Engineer: The target is the small subunit of acetolactate synthase: MSITTVTTAETTHTLSVLVENKPGVLARVASLISRRGFNIESLAVGPTEYPHMSRITLVVTTEDHVLEQLTKQLNKLIEVLKIVELERDAVRRELILVKVKVDPDQRGQVLDIIQLFGAKAEDVNSETITIEATAVPEKLDSMLKLLEPYGVRELVKSGLVAVGRGNRSITDRTQRGERFKHVRAV

The starting binder is a 69-residue minibinder: GDSDDLGTFVVVVNSIEDGKEKWAIITFNPKTEELRIERNKEPSFLVTEEDIAALADLIVESGRRRLAQ

In silico complex, binder last:
């Protein structure tokens, strides 16, 4: 049992996927991922600086060769313009909103945790504090572990968004723009 | 990053094509099987109900798989 060949252990990968803003594109991407059985830790979709393109930030935990298969399959979708695997040093951020039960004698302790992590108390009443924090996921996990003993009443996470460092961008030269010229005769 | 808490997955879907913002927040708790979908109600063909449903199915399936591990 303990002697297994773990030459390709599962690791967490962040993919940035540039797609066209067209009906059904997200469904096709989601269906492709679902059929392959990937463990999705986070998926966030948002606009880019180009109004007809969206960015999907996808965090998956898988083996490297399985990730390569996912990337190849996604690239077959005509609306997928570019895929980049982001390095671990990419600029990564996730926002959380967490509502914590706070007994009167424990309020100060929770407020100290909020300050320690650079979070904000967004709503405070006699029974709860609602906290906003934006940070790398590892820091948010640490904060949530410290908040657990008080009682987490509600947690919402935005999913991870990320961009690579340096002077290159996934949207540089829009090299997939040649696909736009041939994609749809409507 | 959410390994100690299997309770919630959030997907934000946002599109501003045609000058209208579309968003959805999909949260699934695999321990309670509670699925929540919050969205704006403006009509849009760019982020369809089919798109949202497919993303919700993915999050549910992924959450169940992660809990089973």
């Amino acid at each position: 049992m303990s002697i297994t060949t773990v030459t390709t252990a599962e690791t967490t990968h962040t993919l940035s996927v540039l797609v066209e803003n067209k009906p059904g594109v997200l469904a096709r991407v989601a269906s492709l991922i679902s059929r392959r059985g990937f463990n999705i830790e986070s998926l966030a979709v948002g606009p880019t600086e180009y109004p007809h393109m969206s960015r999907i930030t996808l965090v998956v935990t898988t083996e490297d060769h399985v990730l390569e298969q996912l990337t190849k399959q996604l690239n077959k979708l005509i609306e997928v313009l570019k895929i980049v695997e982001l390095e671990r040093d990419a600029v990564r951020r996730e926002l959380i909103l967490v509502k914590v039960k706070v007994d009167p004698d424990q309020r100060g302790q929770v407020l100290d945790i909020i300050q320690l992590f650079g979070a904000k108390a967004e709503d405070v009443n006699s029974e709860t504090i609602t906290i906003e924090a934006t940070a790398v996921p590892e820091k948010l996990d640490s904060m949530l572990k410290l908040l657990e003993p008080y009682g987490v009443r509600e947690l919402v996470k935005s999913g991870l968004v990320a961009v690579g460092r340096g002077n290159r961008s996934i949207t540089d030269r829009t090299q997939r723009g040649e696909r736009f010229k041939h994609v749809r005769a409507v | 990053g959410d390994s100690d808490d299997l309770g919630t997955f959030v997907v934000v879907v946002n599109s501003i094509e045609d000058g209208k913002e579309k968003w959805a927040i999909i949260t699934f708790n695999p321990k309670t099987e509670e699925l929540r979908i919050e969205r704006n109600k403006e009509p849009s063909f760019l982020v369809t109900e089919e798109d949202i449903a497919a993303l919700a199915d993915l999050i549910v399936e992924s959450g169940r798989r992660r809990l089973a591990q």

Where do they meet?

Analyst: The binder's first strand pairs with the target's strand at Val45 and also reaches target residues Val156 to Ser158. The binder's helix lies against the target helix carrying Leu26, Ala30, Ile33 and Ser34. Every structure and effect here is computed rather than measured.

Engineer: The first design combines N14Q, R36H and L58W. In the binder's strands, Asn14 pairs with target Val45 and touches Pro47, while Arg36 forms a salt bridge with target Glu154. Binder Leu58, in the helix, rests against target Ala30, Ile33, Ser34 and Ile40. Does this raise, lower or preserve binding?

Analyst: It lowers predicted binding, so the starting binder remains the current lead. The variant cannot be placed reliably on the target. Tryptophan may be too bulky for the leucine's space, but the three swaps cannot be judged separately.

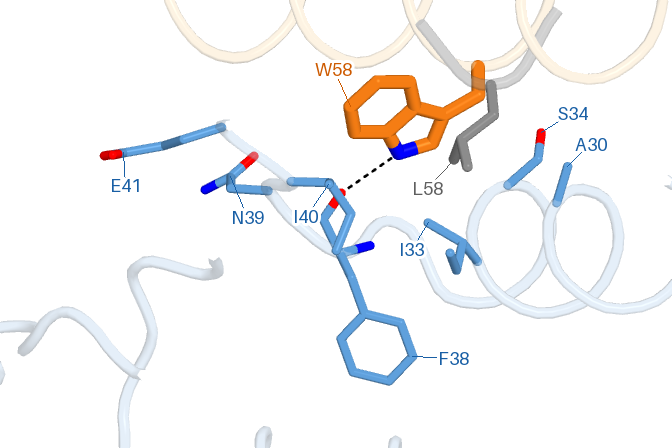
L58W is shown near target Ala30, Ile33, Ser34 and Ile40, with the old side chain gray, the new one orange and target residues blue. Each close-up shows one of several predicted models, with close polar atoms joined by dashes; the description keeps to bonds found in a majority of the models.

Engineer: Binder Val10, in the first strand, lies against target Val156 and Lys157. Would V10T make a stronger or a weaker candidate?

Analyst: Far stronger, by prediction, and it becomes the current lead. Thr10 keeps only the Lys157 contact, but binder Leu6 now reaches target Glu148, binder Phe9 meets target Ser42, and binder Asp51 adds a hydrogen bond to the target's Leu26 backbone. Threonine has valine's branched shape with a hydroxyl, which may suit this partly polar spot and help the strand settle.

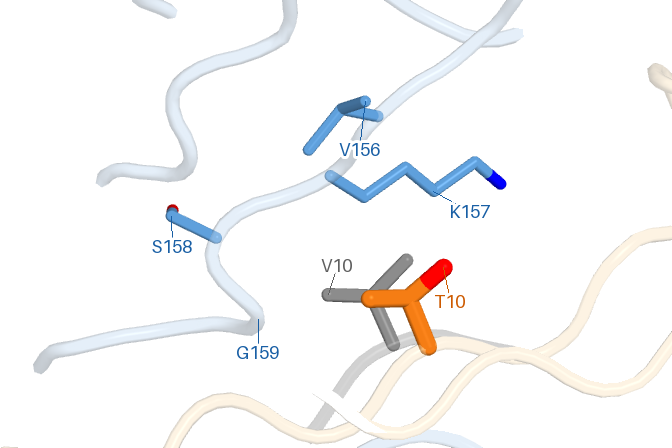
V10T is shown beside target Val156, Lys157 and Ser158.

Engineer: Next come V13F, L46H and E61H. The binder's strand residue Val13 touches target Leu26 and Val45, its loop residue Leu46 touches target Asn21 and Leu26, and its helix residue Glu61 hydrogen-bonds to target Ser34. Is this an improvement over the current lead?

Analyst: No, it's predicted to be a large step backward. Phe13 keeps Val45 and His46 keeps Asn21, but both lose Leu26, and His61 only grazes Ser34. Binder Leu6 and Phe9 lose contacts too. Less hydrophobic cover for target Leu26 is a plausible cause, though no swap is isolated.

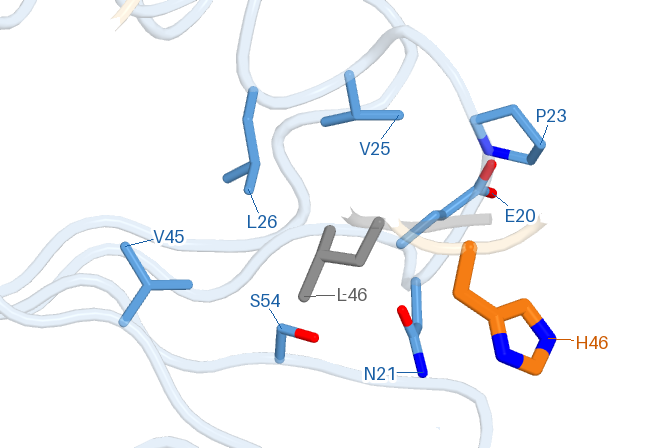
L46H is shown with target Asn21, Pro23, Leu26 and Val45.

Engineer: Binder Asp5, in the N-terminal loop, only brushes the target from Val152 to Leu155. Should I expect D5A to boost binding?

Analyst: Yes, a boost is predicted, and D5A joins V10T in the current lead. Ala5 settles against target Val152 and Glu154, and binder Thr10 gains a hydrogen bond to the target's Lys157 backbone. Removing a negative charge near Glu154 probably lets the loop come closer.

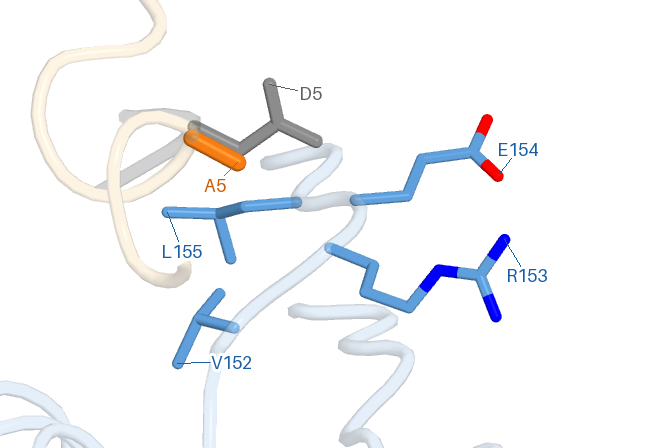
D5A is shown beside target Val152, Arg153, Glu154 and Leu155.

Engineer: I only have budget for designs that improve binding. L58I changes the binder's helix leucine that sits among target Ala30, Ile33, Ser34 and Ile40. Does it qualify?

Analyst: It doesn't; predicted binding falls sharply. Ile58 retains Ala30 and Ile33 but misses Ser34 and Ile40, and binder Thr10 loses its hydrogen bond. Isoleucine is the same size as leucine but branches nearer the backbone, so this patch seems to demand a particular shape as well as hydrophobicity.

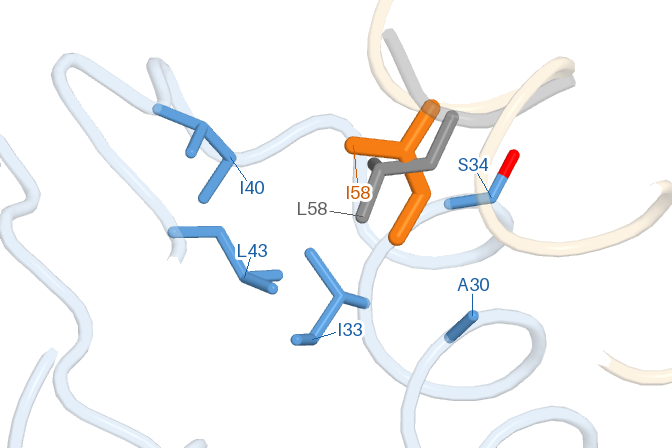
L58I is shown among target Ala30, Ile33, Ser34 and Ile40.

Engineer: Now take T10V, A54L and R65S. Binder Thr10 bonds to the target's Lys157 backbone. In the binder's helix, Ala54 touches target Ala27, and Arg65 hydrogen-bonds to target Gly37, Phe38 and Asn39. Gain, loss or no change?

Analyst: A large predicted loss. Leu54 still touches Ala27, and Ser65 holds only Asn39. Val10 gives up the Lys157 bond and pairs with the backbone of target Glu41 and Leu43, while binder Ala5 and Leu6 shed contacts. The strand may have shifted at the loop's expense, although shortening the arginine could also matter. New hydrogen bonds alone do not make a better design.

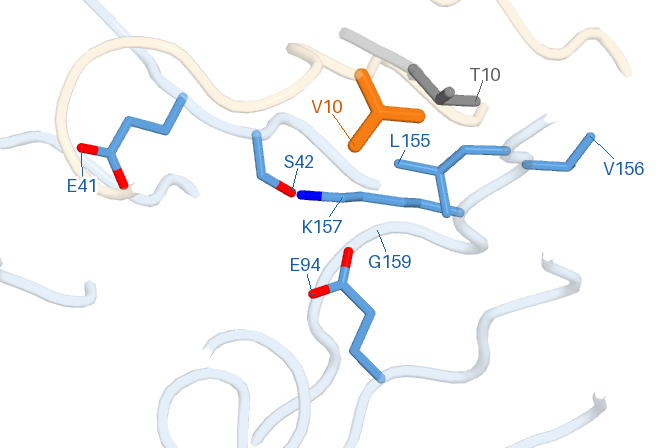
T10V is shown with target Glu41, Ser42, Val156 and Lys157.

Engineer: Binder Val47, in the loop before the helix, has no lasting contact with the target. Does V47L raise, lower or preserve binding?

Analyst: It preserves predicted binding, and the current lead stands. Leu47 just skims target Leu26. Binder Asp2 gains a backbone bond to target Val152, while binder Thr10 loses its bond. The position probably lies too far out for the extra carbon to matter.

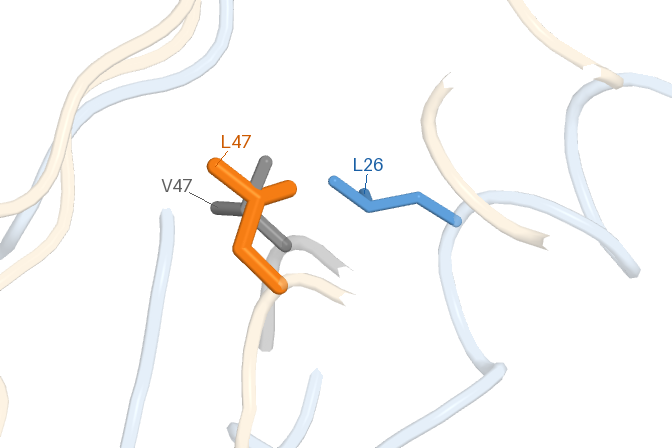
V47L is shown near target Leu26.

Engineer: Consider N14Q, R66M and Q69M. Binder Asn14 pairs with the target's Val45 backbone, binder Arg66 makes a salt bridge from the helix to target Glu41, and the binder's terminal Gln69 grazes target Asn39. Is this a stronger or a weaker candidate?

Analyst: Neither; it is predicted to be equivalent and isn't carried forward. Gln14 keeps the backbone bond and touches target Pro47. Neither methionine engages steadily, and binder Leu55 loses target Ala30. The salt bridge looks dispensable, unless the swaps offset each other. N14Q also seems less likely to explain the first design's decline.

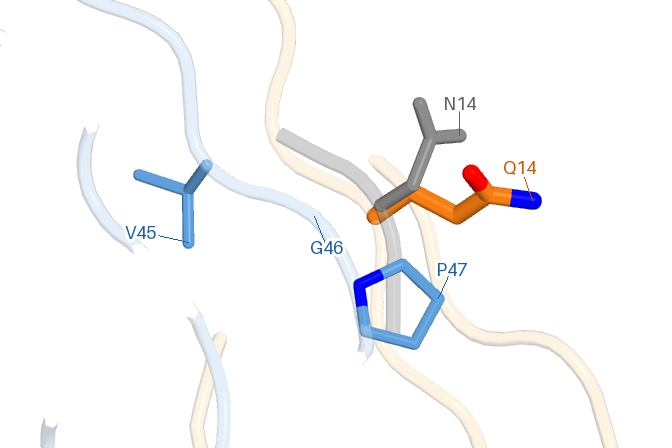
N14Q is shown beside target Val45, Gly46 and Pro47.

Engineer: Binder Glu61 hydrogen-bonds from the helix to target Ser34. Is E61D an improvement over the current lead?

Analyst: No, it's predicted to be on par, so glutamate stays. Asp61 still bonds to Ser34, though binder Thr10 loses its hydrogen bond. The shorter acid apparently does the same job.

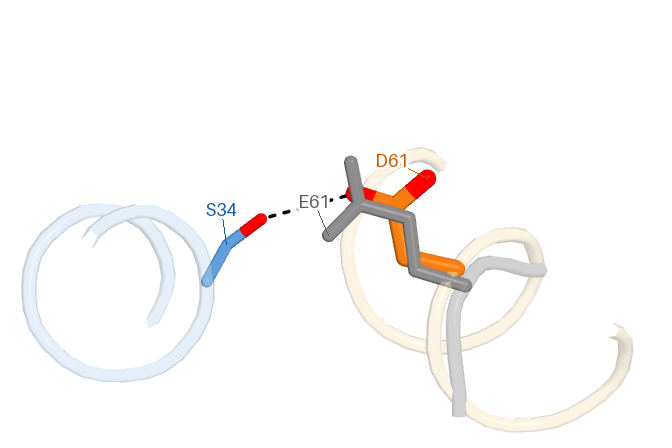
E61D is shown next to target Ser34.

Engineer: Binder Asp51, early in the helix, hydrogen-bonds to the backbone of target Gly24, Leu26 and Ala27. Should I expect a boost from D51T?

Analyst: No, expect a decline. Thr51 touches Leu26 but makes none of those bonds. Binder Val13 and Leu55 also lose target Leu26, and binder Thr48 loses target Pro23. Aspartate probably caps the start of the target helix, where exposed backbone NH groups welcome a negative charge. A neutral hydroxyl would be a poor substitute.

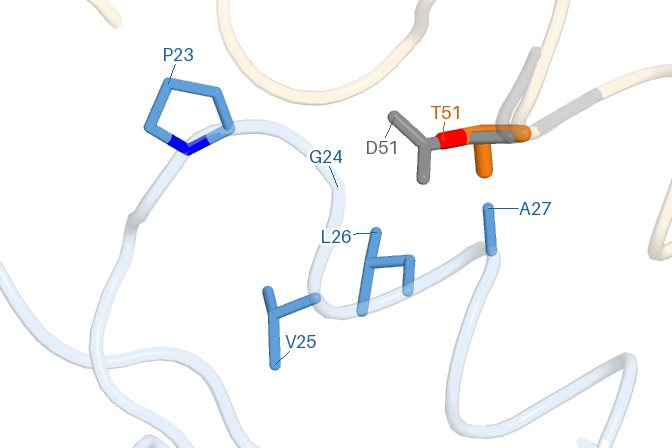
D51T is shown with target Pro23, Gly24, Leu26 and Ala27.

Engineer: The binder's loop residue Ala5 rests on target Val152 and Glu154. Does A5R qualify for my budget?

Analyst: It doesn't; predicted binding goes down. Arg5 touches target Val152 and Arg153 and bonds to the latter's backbone, but makes no salt bridge with Glu154. Binder Thr10 loses its bond as well. Since alanine beats both aspartate and arginine, a small, uncharged side chain seems to fit best.

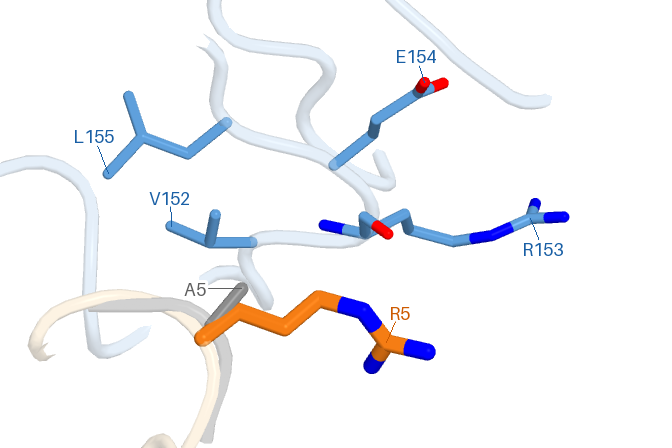
A5R is shown beside target Val152, Arg153 and Glu154.

Engineer: Next are V11I, F45A and E61I. The binder's strand residue Val11 touches target Leu43, its loop residue Phe45 leans on target Pro23, and its Glu61 bonds to target Ser34. Gain, loss or no change?

Analyst: A predicted gain, and all three enter the current lead. Ile11 keeps Leu43, Ala45 only brushes target Asn21 to Pro23, and Ile61 hardly reaches Ser34. Binder Asp2 gains a backbone bond to target Val152, while binder Leu55 loses target Leu43. These contacts don't readily explain the gain, and no single swap can take the credit.

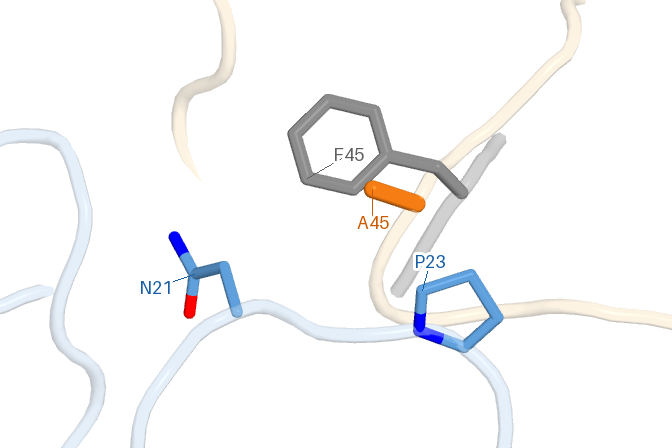
F45A is shown near target Asn21 and Pro23.

Engineer: Binder Asp4, in the N-terminal loop, makes only glancing contact with target Val152. Does D4K raise, lower or preserve binding?

Analyst: It preserves it in the prediction, so the current lead is unchanged. Lys4 is just as loosely engaged, although binder Gly1 gains a backbone bond to target Pro149 and binder Ser3 settles against target Glu148. The side chain probably faces solvent, where either charge is acceptable.

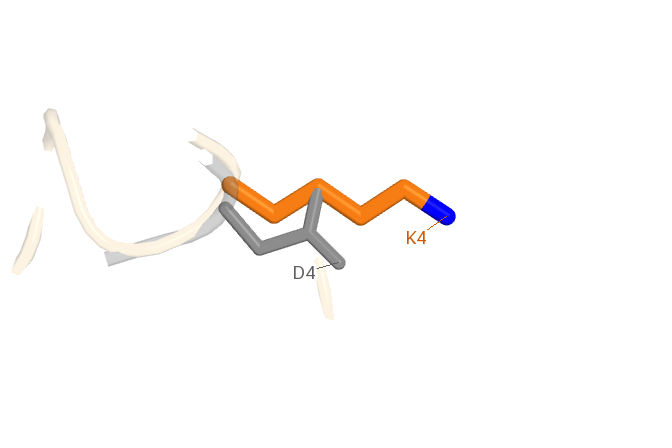
D4K is shown with no target residue close enough to be drawn.

Engineer: Now take A5D, L6A and F9M. In that loop, binder Ala5 touches target Val152 to Glu154, and binder Leu6 touches target Leu144, Glu148 and Val152. The binder's strand residue Phe9 covers target Ile40 to Ser42. Stronger or weaker?

Analyst: Weaker, by prediction. Asp5 and Ala6 scarcely meet the target, Met9 keeps only target Glu41, and binder Asp2 and Ser3 lose their hydrogen bonds to the target backbone. Restoring the charge while trimming hydrophobic side chains likely loosens the whole segment, though each swap's share is unknown.

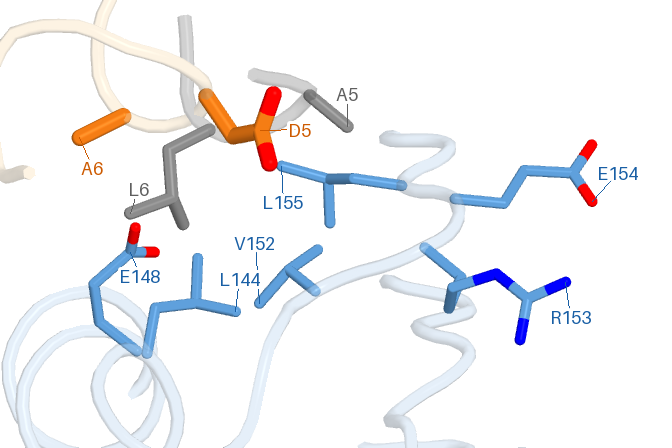
A5D and L6A are shown with target Leu144, Glu148, Val152 and Glu154.

Engineer: D51R replaces the binder's helix aspartate that bonds to the backbone of target Gly24, Leu26 and Ala27. Is it an improvement over the current lead?

Analyst: No, it's a large predicted step backward. No reliable bound arrangement emerges, so the new contacts are unknown. A long, positive side chain should be ill suited to capping that helix, which fits the milder decline with neutral threonine.

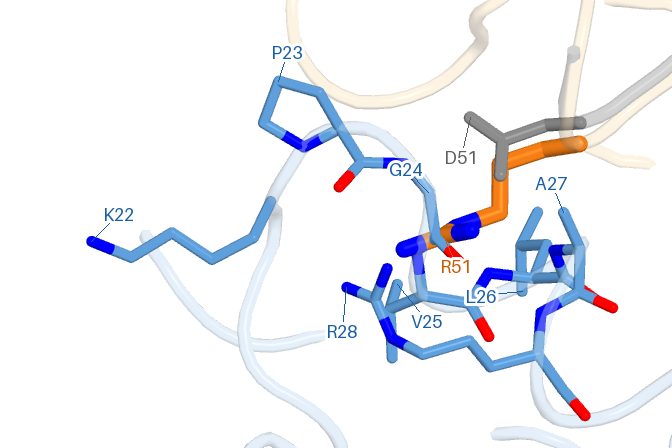
D51R is laid onto the earlier design's pose, near target Gly24, Leu26, Ala27 and Arg28.

Engineer: Which design comes out best overall?

Analyst: The one carrying D5A, V10T, V11I, F45A and E61I. Its interface is confidently modelled, and it is predicted to bind far better than the start. Its sequence is: GDSDALGTFTIVVNSIEDGKEKWAIITFNPKTEELRIERNKEPSALVTEEDIAALADLIVISGRRRLAQ

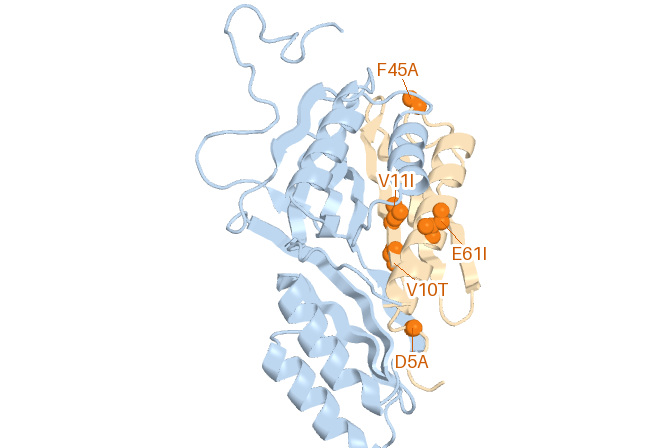
The whole final complex is shown with the target pale blue, the binder pale orange and the side chains that differ from the start as orange spheres.

Engineer: So what does this target want from a binder?

Analyst: The predictions favor a binder strand paired with the target backbone at Val45, with threonine rather than valine at position 10, beside target Lys157. Hydrophobic side chains at binder positions 9, 11 and 13 line the target's strand. In the binder's helix, they favor Asp51 to cap the target helix and Leu58 to fit among target Ala30, Ile33, Ser34 and Ile40. The N-terminal loop does best with a small, neutral Ala5. Combined swaps also suggest keeping binder Leu6, Leu46 and Arg65, with less certainty.

They disfavor threonine or arginine at binder position 51, aspartate or arginine at 5, and isoleucine, and possibly tryptophan, at 58. Uncovering target Leu26 also looks costly. Binder positions 4, 47 and 61 appear to leave more room for change.